Biochemist: The target is the SymE family type I addiction module toxin from Serratia microhaemolytica.

Target sequence: MNTLKYNHDQLGNCIPVLSIEGKDITKAGFTSNAVYVIDKLDTALMLTLLEDEEDIKTVICNCRNNHNQDIALDTVAESGELYLAGEWLIETGLAGQPLDIFVTQGEVIVERAVA

Starting minibinder: MSRTFTFRFRKRDEDSLVLEVEFDGSRLSIPIRKDNSLLFDIFLELVNDEEYQERLVRLAERARESGEEDFEVESSEFELIEQ

Backbone model:
Amino acid sequence: MNTLKYNHDQLGNCIPVLSIEGKDITKAGFTSNAVYVIDKLDTALMLTLLEDEEDIKTVICNCRNNHNQDIALDTVAESGELYLAGEWLIETGLAGQPLDIFVTQGEVIVERAVA
Amino acid sequence: MSRTFTFRFRKRDEDSLVLEVEFDGSRLSIPIRKDNSLLFDIFLELVNDEEYQERLVRLAERARESGEEDFEVESSEFELIEQ
Repeated sequence: MNTLKYNHDQLGNCIPVLSIEGKDITKAGFTSNAVYVIDKLDTALMLTLLEDEEDIKTVICNCRNNHNQDIALDTVAESGELYLAGEWLIETGLAGQPLDIFVTQGEVIVERAVA
Repeated sequence: MSRTFTFRFRKRDEDSLVLEVEFDGSRLSIPIRKDNSLLFDIFLELVNDEEYQERLVRLAERARESGEEDFEVESSEFELIEQ
């Protein structure tokens, strides 16, 4: 069962965490130290691999042109884990819900499980 | 006319920081991991001034101890992005 967990930051605040790992994730290209972008969709999170430095630079440069938009970059941990953490996870509507994780080449989608 | 960049370093956990770059209402988050600083290194390449690069590195180092550091600069004195 996939659900958000909670950890504490150095100030003692409760922080939601979502950790994703497994063979399917690795086979989809999310290997140790690979770079991906995290996009917040209406009802889901989409994690998309970035394969070259030009795409990374483009994402960084677009921070000047993203009308009131929050964008995140991250790397796959040495362990192969996709680690998402922060209060912004609450805003996605995923907290307290069973989650479905869909994996395709270069892409992971996380959304609430269908009842 | 004159706008500002805000750089905020915040400790995420024992082994990583997050750099938040804010400009004109938009925010970009970049992790700085103890064992992988690739994304921060790429970000620094887009900073066109070595003094600001060094300053950002020092702030990141301080944030590992303090938990949070920030830096603000007017866009008239700073270029983050050249291309």

Structural biologist: Every structure and change in binding here is computed, not measured.

Biochemist: Should I expect p.Leu39Tyr + p.Leu80Val in the binder to leave binding intact, or change it?

Structural biologist: Change it, much for the worse, in the prediction. The binder's helical Leu39 nestles among target Val35, Ile56, Leu73, Asp74 and Thr75, while loop residue Leu80 only grazes target Cys63. The variant has no reliable docking position. Tyrosine may be too bulky, though neither replacement is tested alone.

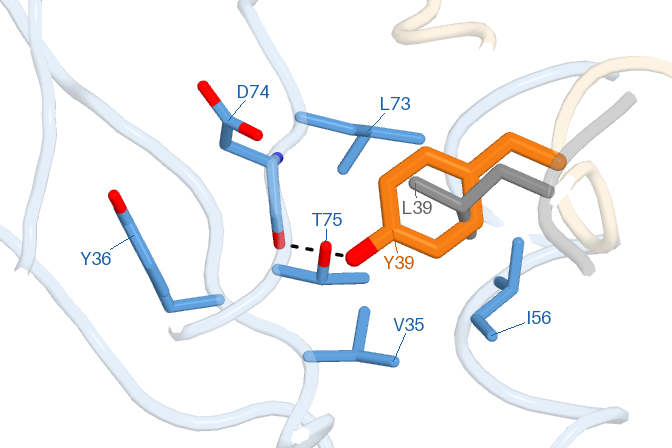
Binder p.Leu39Tyr near target Val35, Ile56 and Leu73, with the old side chain gray, the new orange and target residues blue. These views use one predicted model apiece and draw its polar contacts as dashes; the text follows the consensus of the predictions, so the two can differ.

Biochemist: Tell me plainly whether p.Pro31Val + p.Ile81Leu helps or harms binding.

Structural biologist: It helps, as modelled, and becomes the reference. Pro31, in the binder's third strand, rests against target Leu73 and Asp74. Valine adds a backbone hydrogen bond to Leu73, plausibly because it has the amide hydrogen proline lacks. Loop residue 81 goes from brushing target Cys61 to a backbone hydrogen bond with target Arg64. Either could contribute.

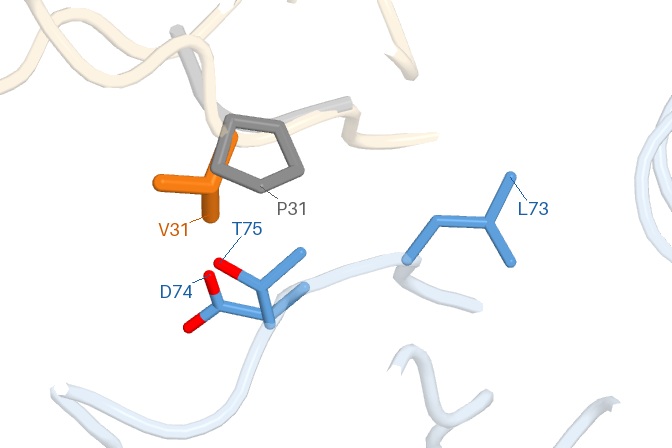
Binder p.Pro31Val beside target Leu73 and Asp74.

Biochemist: Does p.Val31Ala + p.Gln83Lys leave affinity intact?

Structural biologist: Yes, predicted affinity holds, and the reference stays. Alanine keeps the backbone bond to target Leu73. The binder's terminal Gln83 hydrogen-bonds to target Glu54 and lies against Lys57 and Cys61; lysine hardly engages, so those contacts look dispensable.

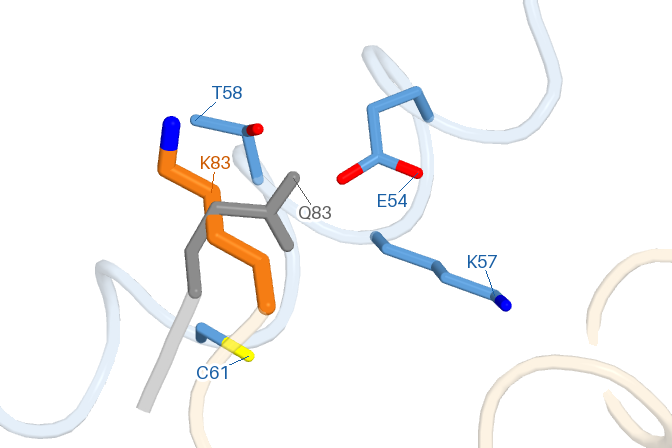
Binder p.Gln83Lys near target Glu54, Lys57 and Cys61.

Biochemist: Should I expect p.Leu81Gln + p.Gln83Asn to change binding?

Structural biologist: Expect it intact, with the reference unchanged. Binder Asn83 still reaches target Glu54 and Lys57. Binder residues 80 and 81 both lose their backbone bonds to target Arg64, apparently at little cost.

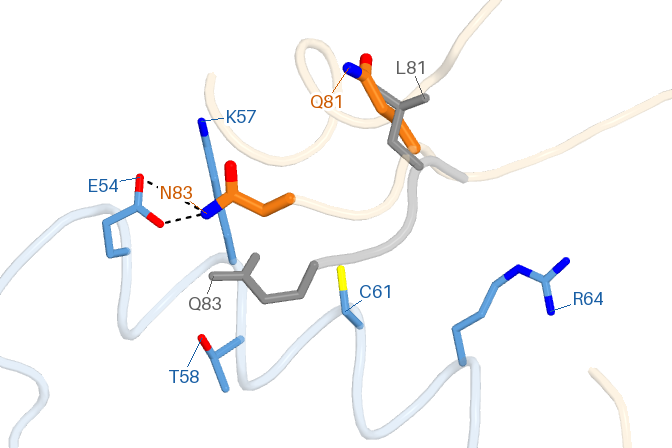
Binder p.Leu81Gln + p.Gln83Asn near target Glu54, Lys57 and Arg64.

Biochemist: Does the trial with p.Val31Ile + p.Gln83Asn help or harm?

Structural biologist: Neither, really, by prediction, so it isn't kept. Isoleucine preserves the bond to target Leu73, suggesting that backbone matters more than side-chain size here. Binder Asn83 this time merely skims target Cys61 and Arg64.

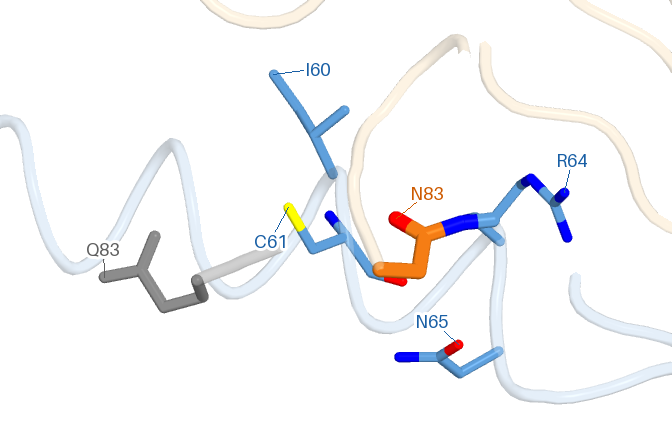
Binder p.Gln83Asn near target Cys61 and Arg64, with the old binder overlaid on the new pose.

Biochemist: Is affinity intact with p.Lys11Ala + p.Leu81Asp?

Structural biologist: Yes, computed affinity is about the same, and the reference stands. In the binder's first strand, alanine touches target Gln10 as lysine does, so the long, charged chain seems unnecessary. Binder Asp81 lets go of target Arg64, while binder Gly25 gains a backbone bond to target Asn68.

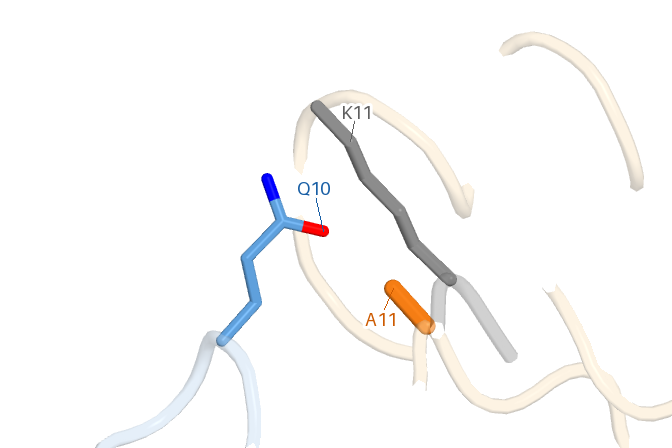
Binder p.Lys11Ala beside target Gln10.

Biochemist: Should p.Leu28Phe + p.Gln83Trp leave binding intact, or change it?

Structural biologist: Leave it intact, the model says; neither carries forward. Leu28, on the binder's third strand, meets hydrophobic target Ile60, Ile71 and Leu73; phenylalanine meets Ile60 and Cys63. Binder Trp83 moves to target Cys63 and Arg64 and bonds to Ile60's backbone, perhaps offsetting hydrogen bonds lost at binder Ser26.

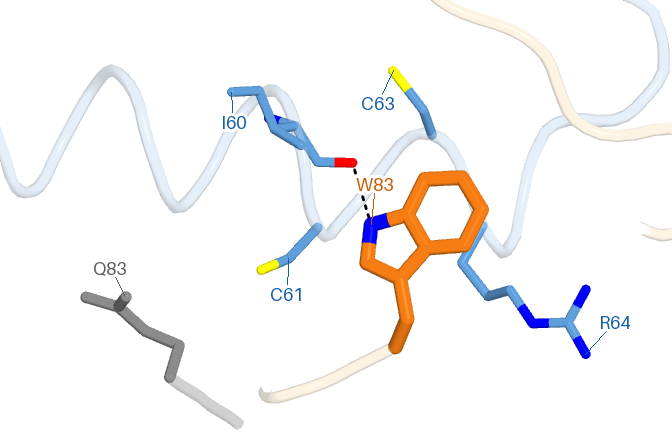
Binder p.Gln83Trp near target Ile60, Cys63 and Arg64, with the old binder overlaid on the new pose.

Biochemist: Plainly, does p.Arg33Pro + p.Glu68Arg help or harm?

Structural biologist: It harms predicted binding badly and is dropped. Binder Arg33 makes a salt bridge with target Asp74 and hydrogen bonds with Thr75. Proline loses these, and the binder shifts. Binder position 68 has no stable target contact either way, so I suspect proline disturbs the third strand, without proof.

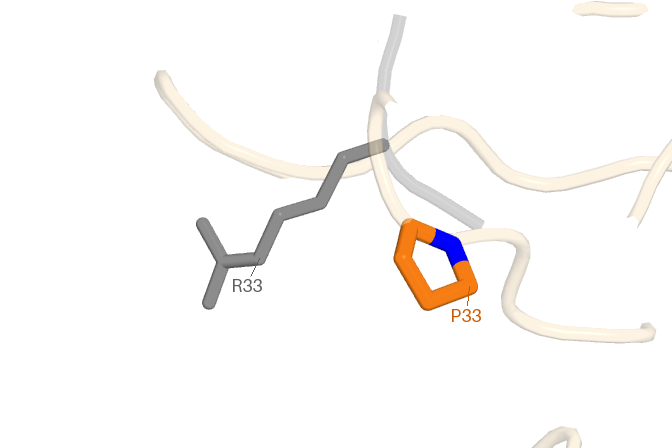
Binder p.Arg33Pro, with the old binder overlaid on the new pose and no target residue near enough to draw.

Biochemist: Does affinity survive p.Arg12Lys + p.Arg27Leu?

Structural biologist: No, predicted affinity drops, so the reference stays. Binder Arg12 pairs with target Asp74 and touches Tyr83; lysine scarcely reaches either. At binder position 27, leucine keeps the backbone bonds to target Gln69 and Ile71 but loses arginine's salt bridges to Asp70 and Glu91. This acidic surface probably favors arginine's reach and charge.

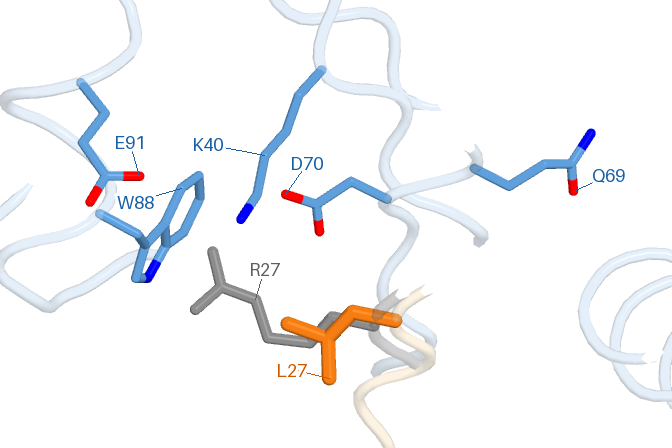
Binder p.Arg27Leu near target Gln69, Asp70 and Glu91.

Biochemist: Should I expect a change from p.Ile42Val + p.Leu46Trp?

Structural biologist: Expect binding to stay intact, with no new reference. Both sit on the binder's first helix. Valine retains isoleucine's contacts with target Glu53, Ile56 and Lys57. Tryptophan keeps leucine's contact with target Ile60 and trades Lys57 for Arg64, suggesting room for a larger hydrophobic group.

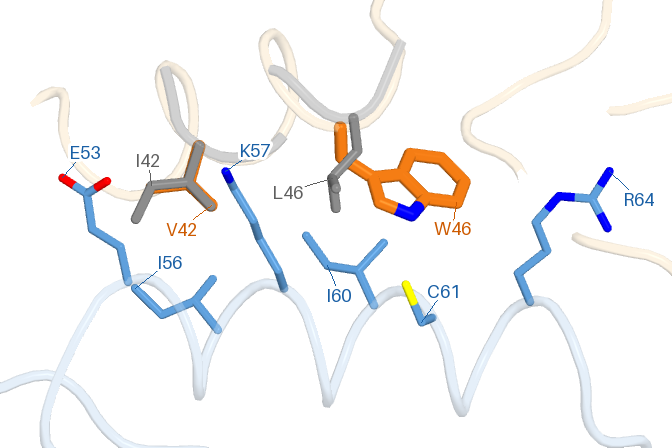
Binder p.Ile42Val + p.Leu46Trp near target Ile56, Lys57, Ile60 and Arg64.

Biochemist: Does p.Leu28Tyr + p.Leu80Tyr help or harm?

Structural biologist: It harms modelled binding and is set aside. Binder Tyr28 keeps target Ile60 and Ile71 and swaps Leu73 for Cys63, but neighboring binder Arg27 loses its backbone bond to Ile71. Since phenylalanine is tolerated, the hydroxyl may suit this greasy patch poorly. However, binder Tyr80 also loses leucine's hold on target Arg64.

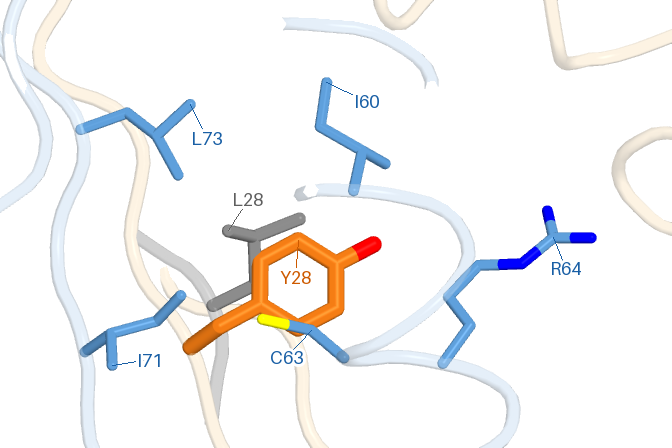
Binder p.Leu28Tyr among target Ile60, Cys63 and Ile71.

Biochemist: Does p.Ser26Val + p.Phe43Leu leave affinity intact?

Structural biologist: No, computed affinity falls, and the reference remains. Ser26, on the binder's third strand, hydrogen-bonds to the target's loop backbone at Asn66, Asn68 and Gln69. Valine has no hydroxyl and simply leans on target Cys63. On the binder's helix, leucine nearly loses phenylalanine's contact with target Ile60. Both losses could matter.

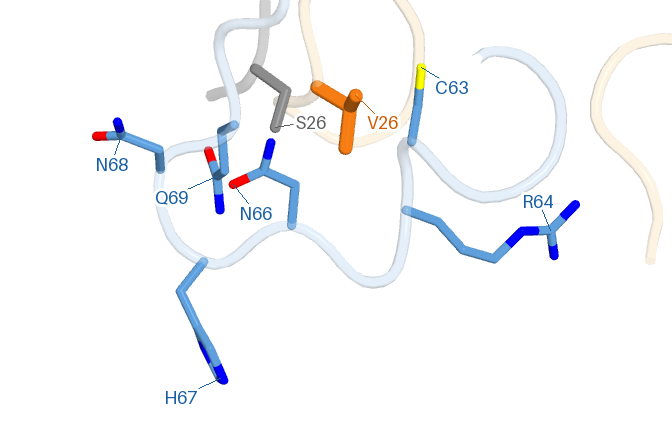
Binder p.Ser26Val near target Cys63, Asn66, Asn68 and Gln69.

Biochemist: Should p.Leu28Arg + p.Ser29Leu preserve binding, or change it?

Structural biologist: Change it, far for the worse, in the model, so both are discarded. Binder Leu28's hydrophobic contacts and Ser29's backbone bonds to target Ile71 and Leu73 vanish as the binder moves. Burying a charge is a likely problem, though leucine might also crowd target Ala72, which serine touches.

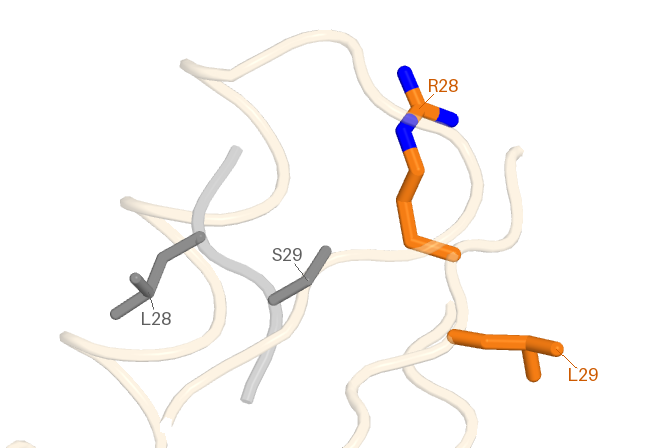
Binder p.Leu28Arg + p.Ser29Leu, with the old binder overlaid on the new pose and no target residue near enough to draw.

Biochemist: Tell me whether p.Leu28Phe + p.Ile42Val helps or harms.

Structural biologist: Neither, in the prediction, leaving the reference in place. Binder Phe28 lies against target Ile60, Cys63 and Ile71, and binder Val42 again keeps isoleucine's partners. Both positions seem to accept some variation in hydrophobic size.

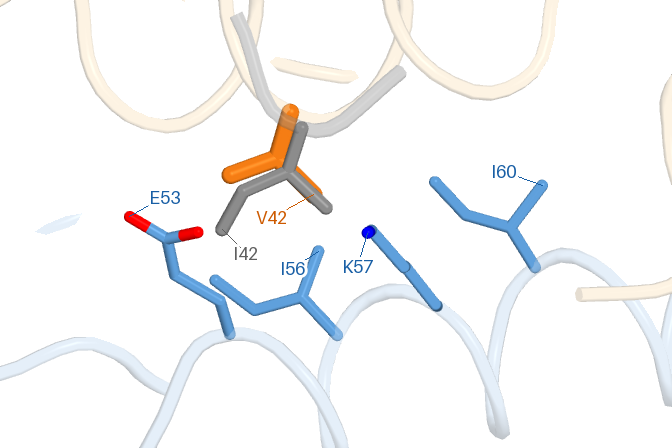
Binder p.Ile42Val beside target Glu53, Ile56 and Lys57.

Biochemist: Is affinity intact after p.Lys11Tyr + p.Ser26Val?

Structural biologist: No, modelled affinity drops, so this isn't kept. Binder Tyr11 still touches target Gln10, while binder Val26 again forfeits serine's bonds to the target loop. Both trials containing Val26 fare worse, pointing to those lost bonds, although valine is never tested alone.

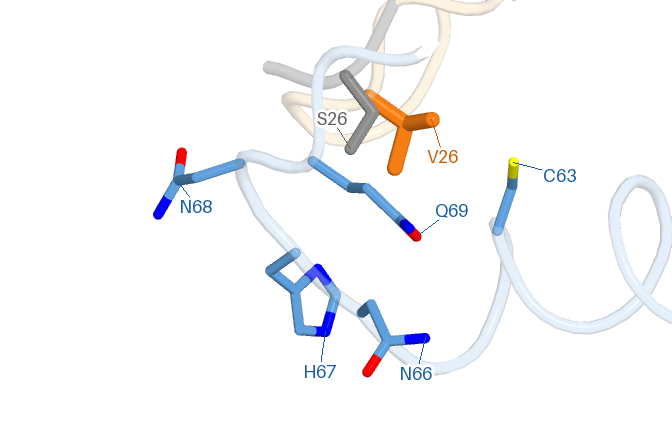
Binder p.Ser26Val beside target Cys63, Asn66 and Asn68.

Biochemist: Should I expect p.Ser26Asn + p.Arg33Tyr to leave binding intact, or change it?

Structural biologist: Expect a change for the better, giving a new reference. Binder Asn26 keeps serine's hydrogen bonds and adds the backbone of target Cys63 and His67; its longer amide side chain seems to suit this loop. Binder Tyr33 replaces arginine's salt bridge to target Asp74 with a hydrogen bond and gives up Thr75. The contacts point to asparagine, but the replacements aren't separated.

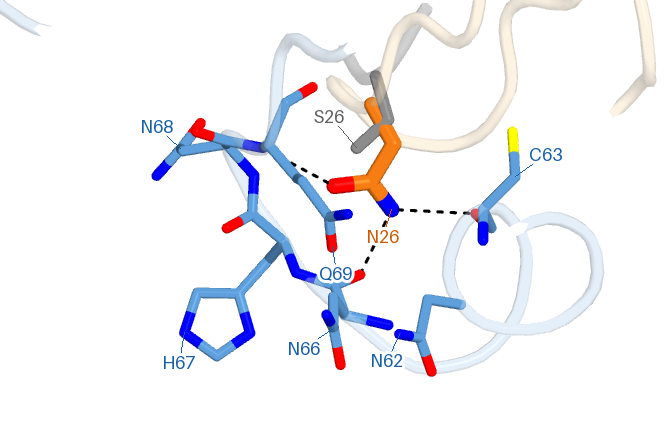
Binder p.Ser26Asn against target Cys63, Asn66, His67, Asn68 and Gln69.

Biochemist: Which design is best overall?

Structural biologist: That one, carrying p.Ser26Asn + p.Pro31Val + p.Arg33Tyr + p.Ile81Leu. Its interface is confidently modelled, and its predicted binding is far better than the starting design's.

Final sequence: MSRTFTFRFRKRDEDSLVLEVEFDGNRLSIVIYKDNSLLFDIFLELVNDEEYQERLVRLAERARESGEEDFEVESSEFELLEQ

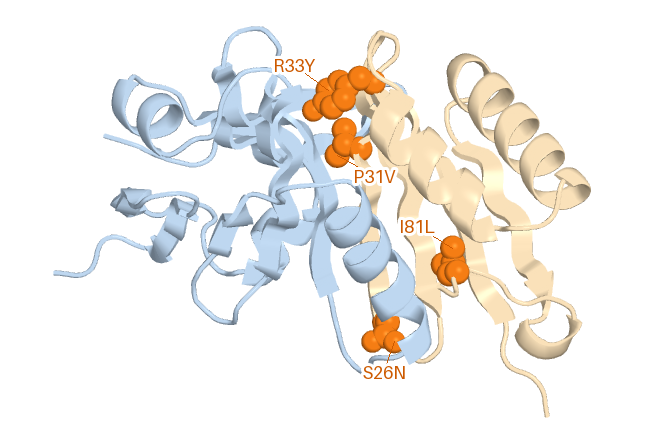
The final complex, with the target pale blue, the binder pale orange and side chains differing from the start as orange spheres.

Biochemist: What does this target want from a binder?

Structural biologist: The predictions favor a strand whose residues 27, 29 and 31 pair with the backbone of target Gln69, Ile71 and Leu73. Along that binder strand, they favor a small hydrogen-bonding side chain at 26, notably asparagine, arginine at 27 facing the target's acids, and leucine or phenylalanine at 28. Valine, alanine or isoleucine serves at 31, and arginine or tyrosine at 33.

The binder's helix supplies hydrophobic cover for target Ile56 and Ile60 through Leu39, Ile42, Phe43 and Leu46, with latitude at 42 and 46. Binder Arg12 is worth retaining, while 81 and 83 are forgiving. With the caveat that every replacement comes paired, the predictions argue against proline at binder 31 or 33, valine at 26, tyrosine or arginine at 28, and tyrosine at 39.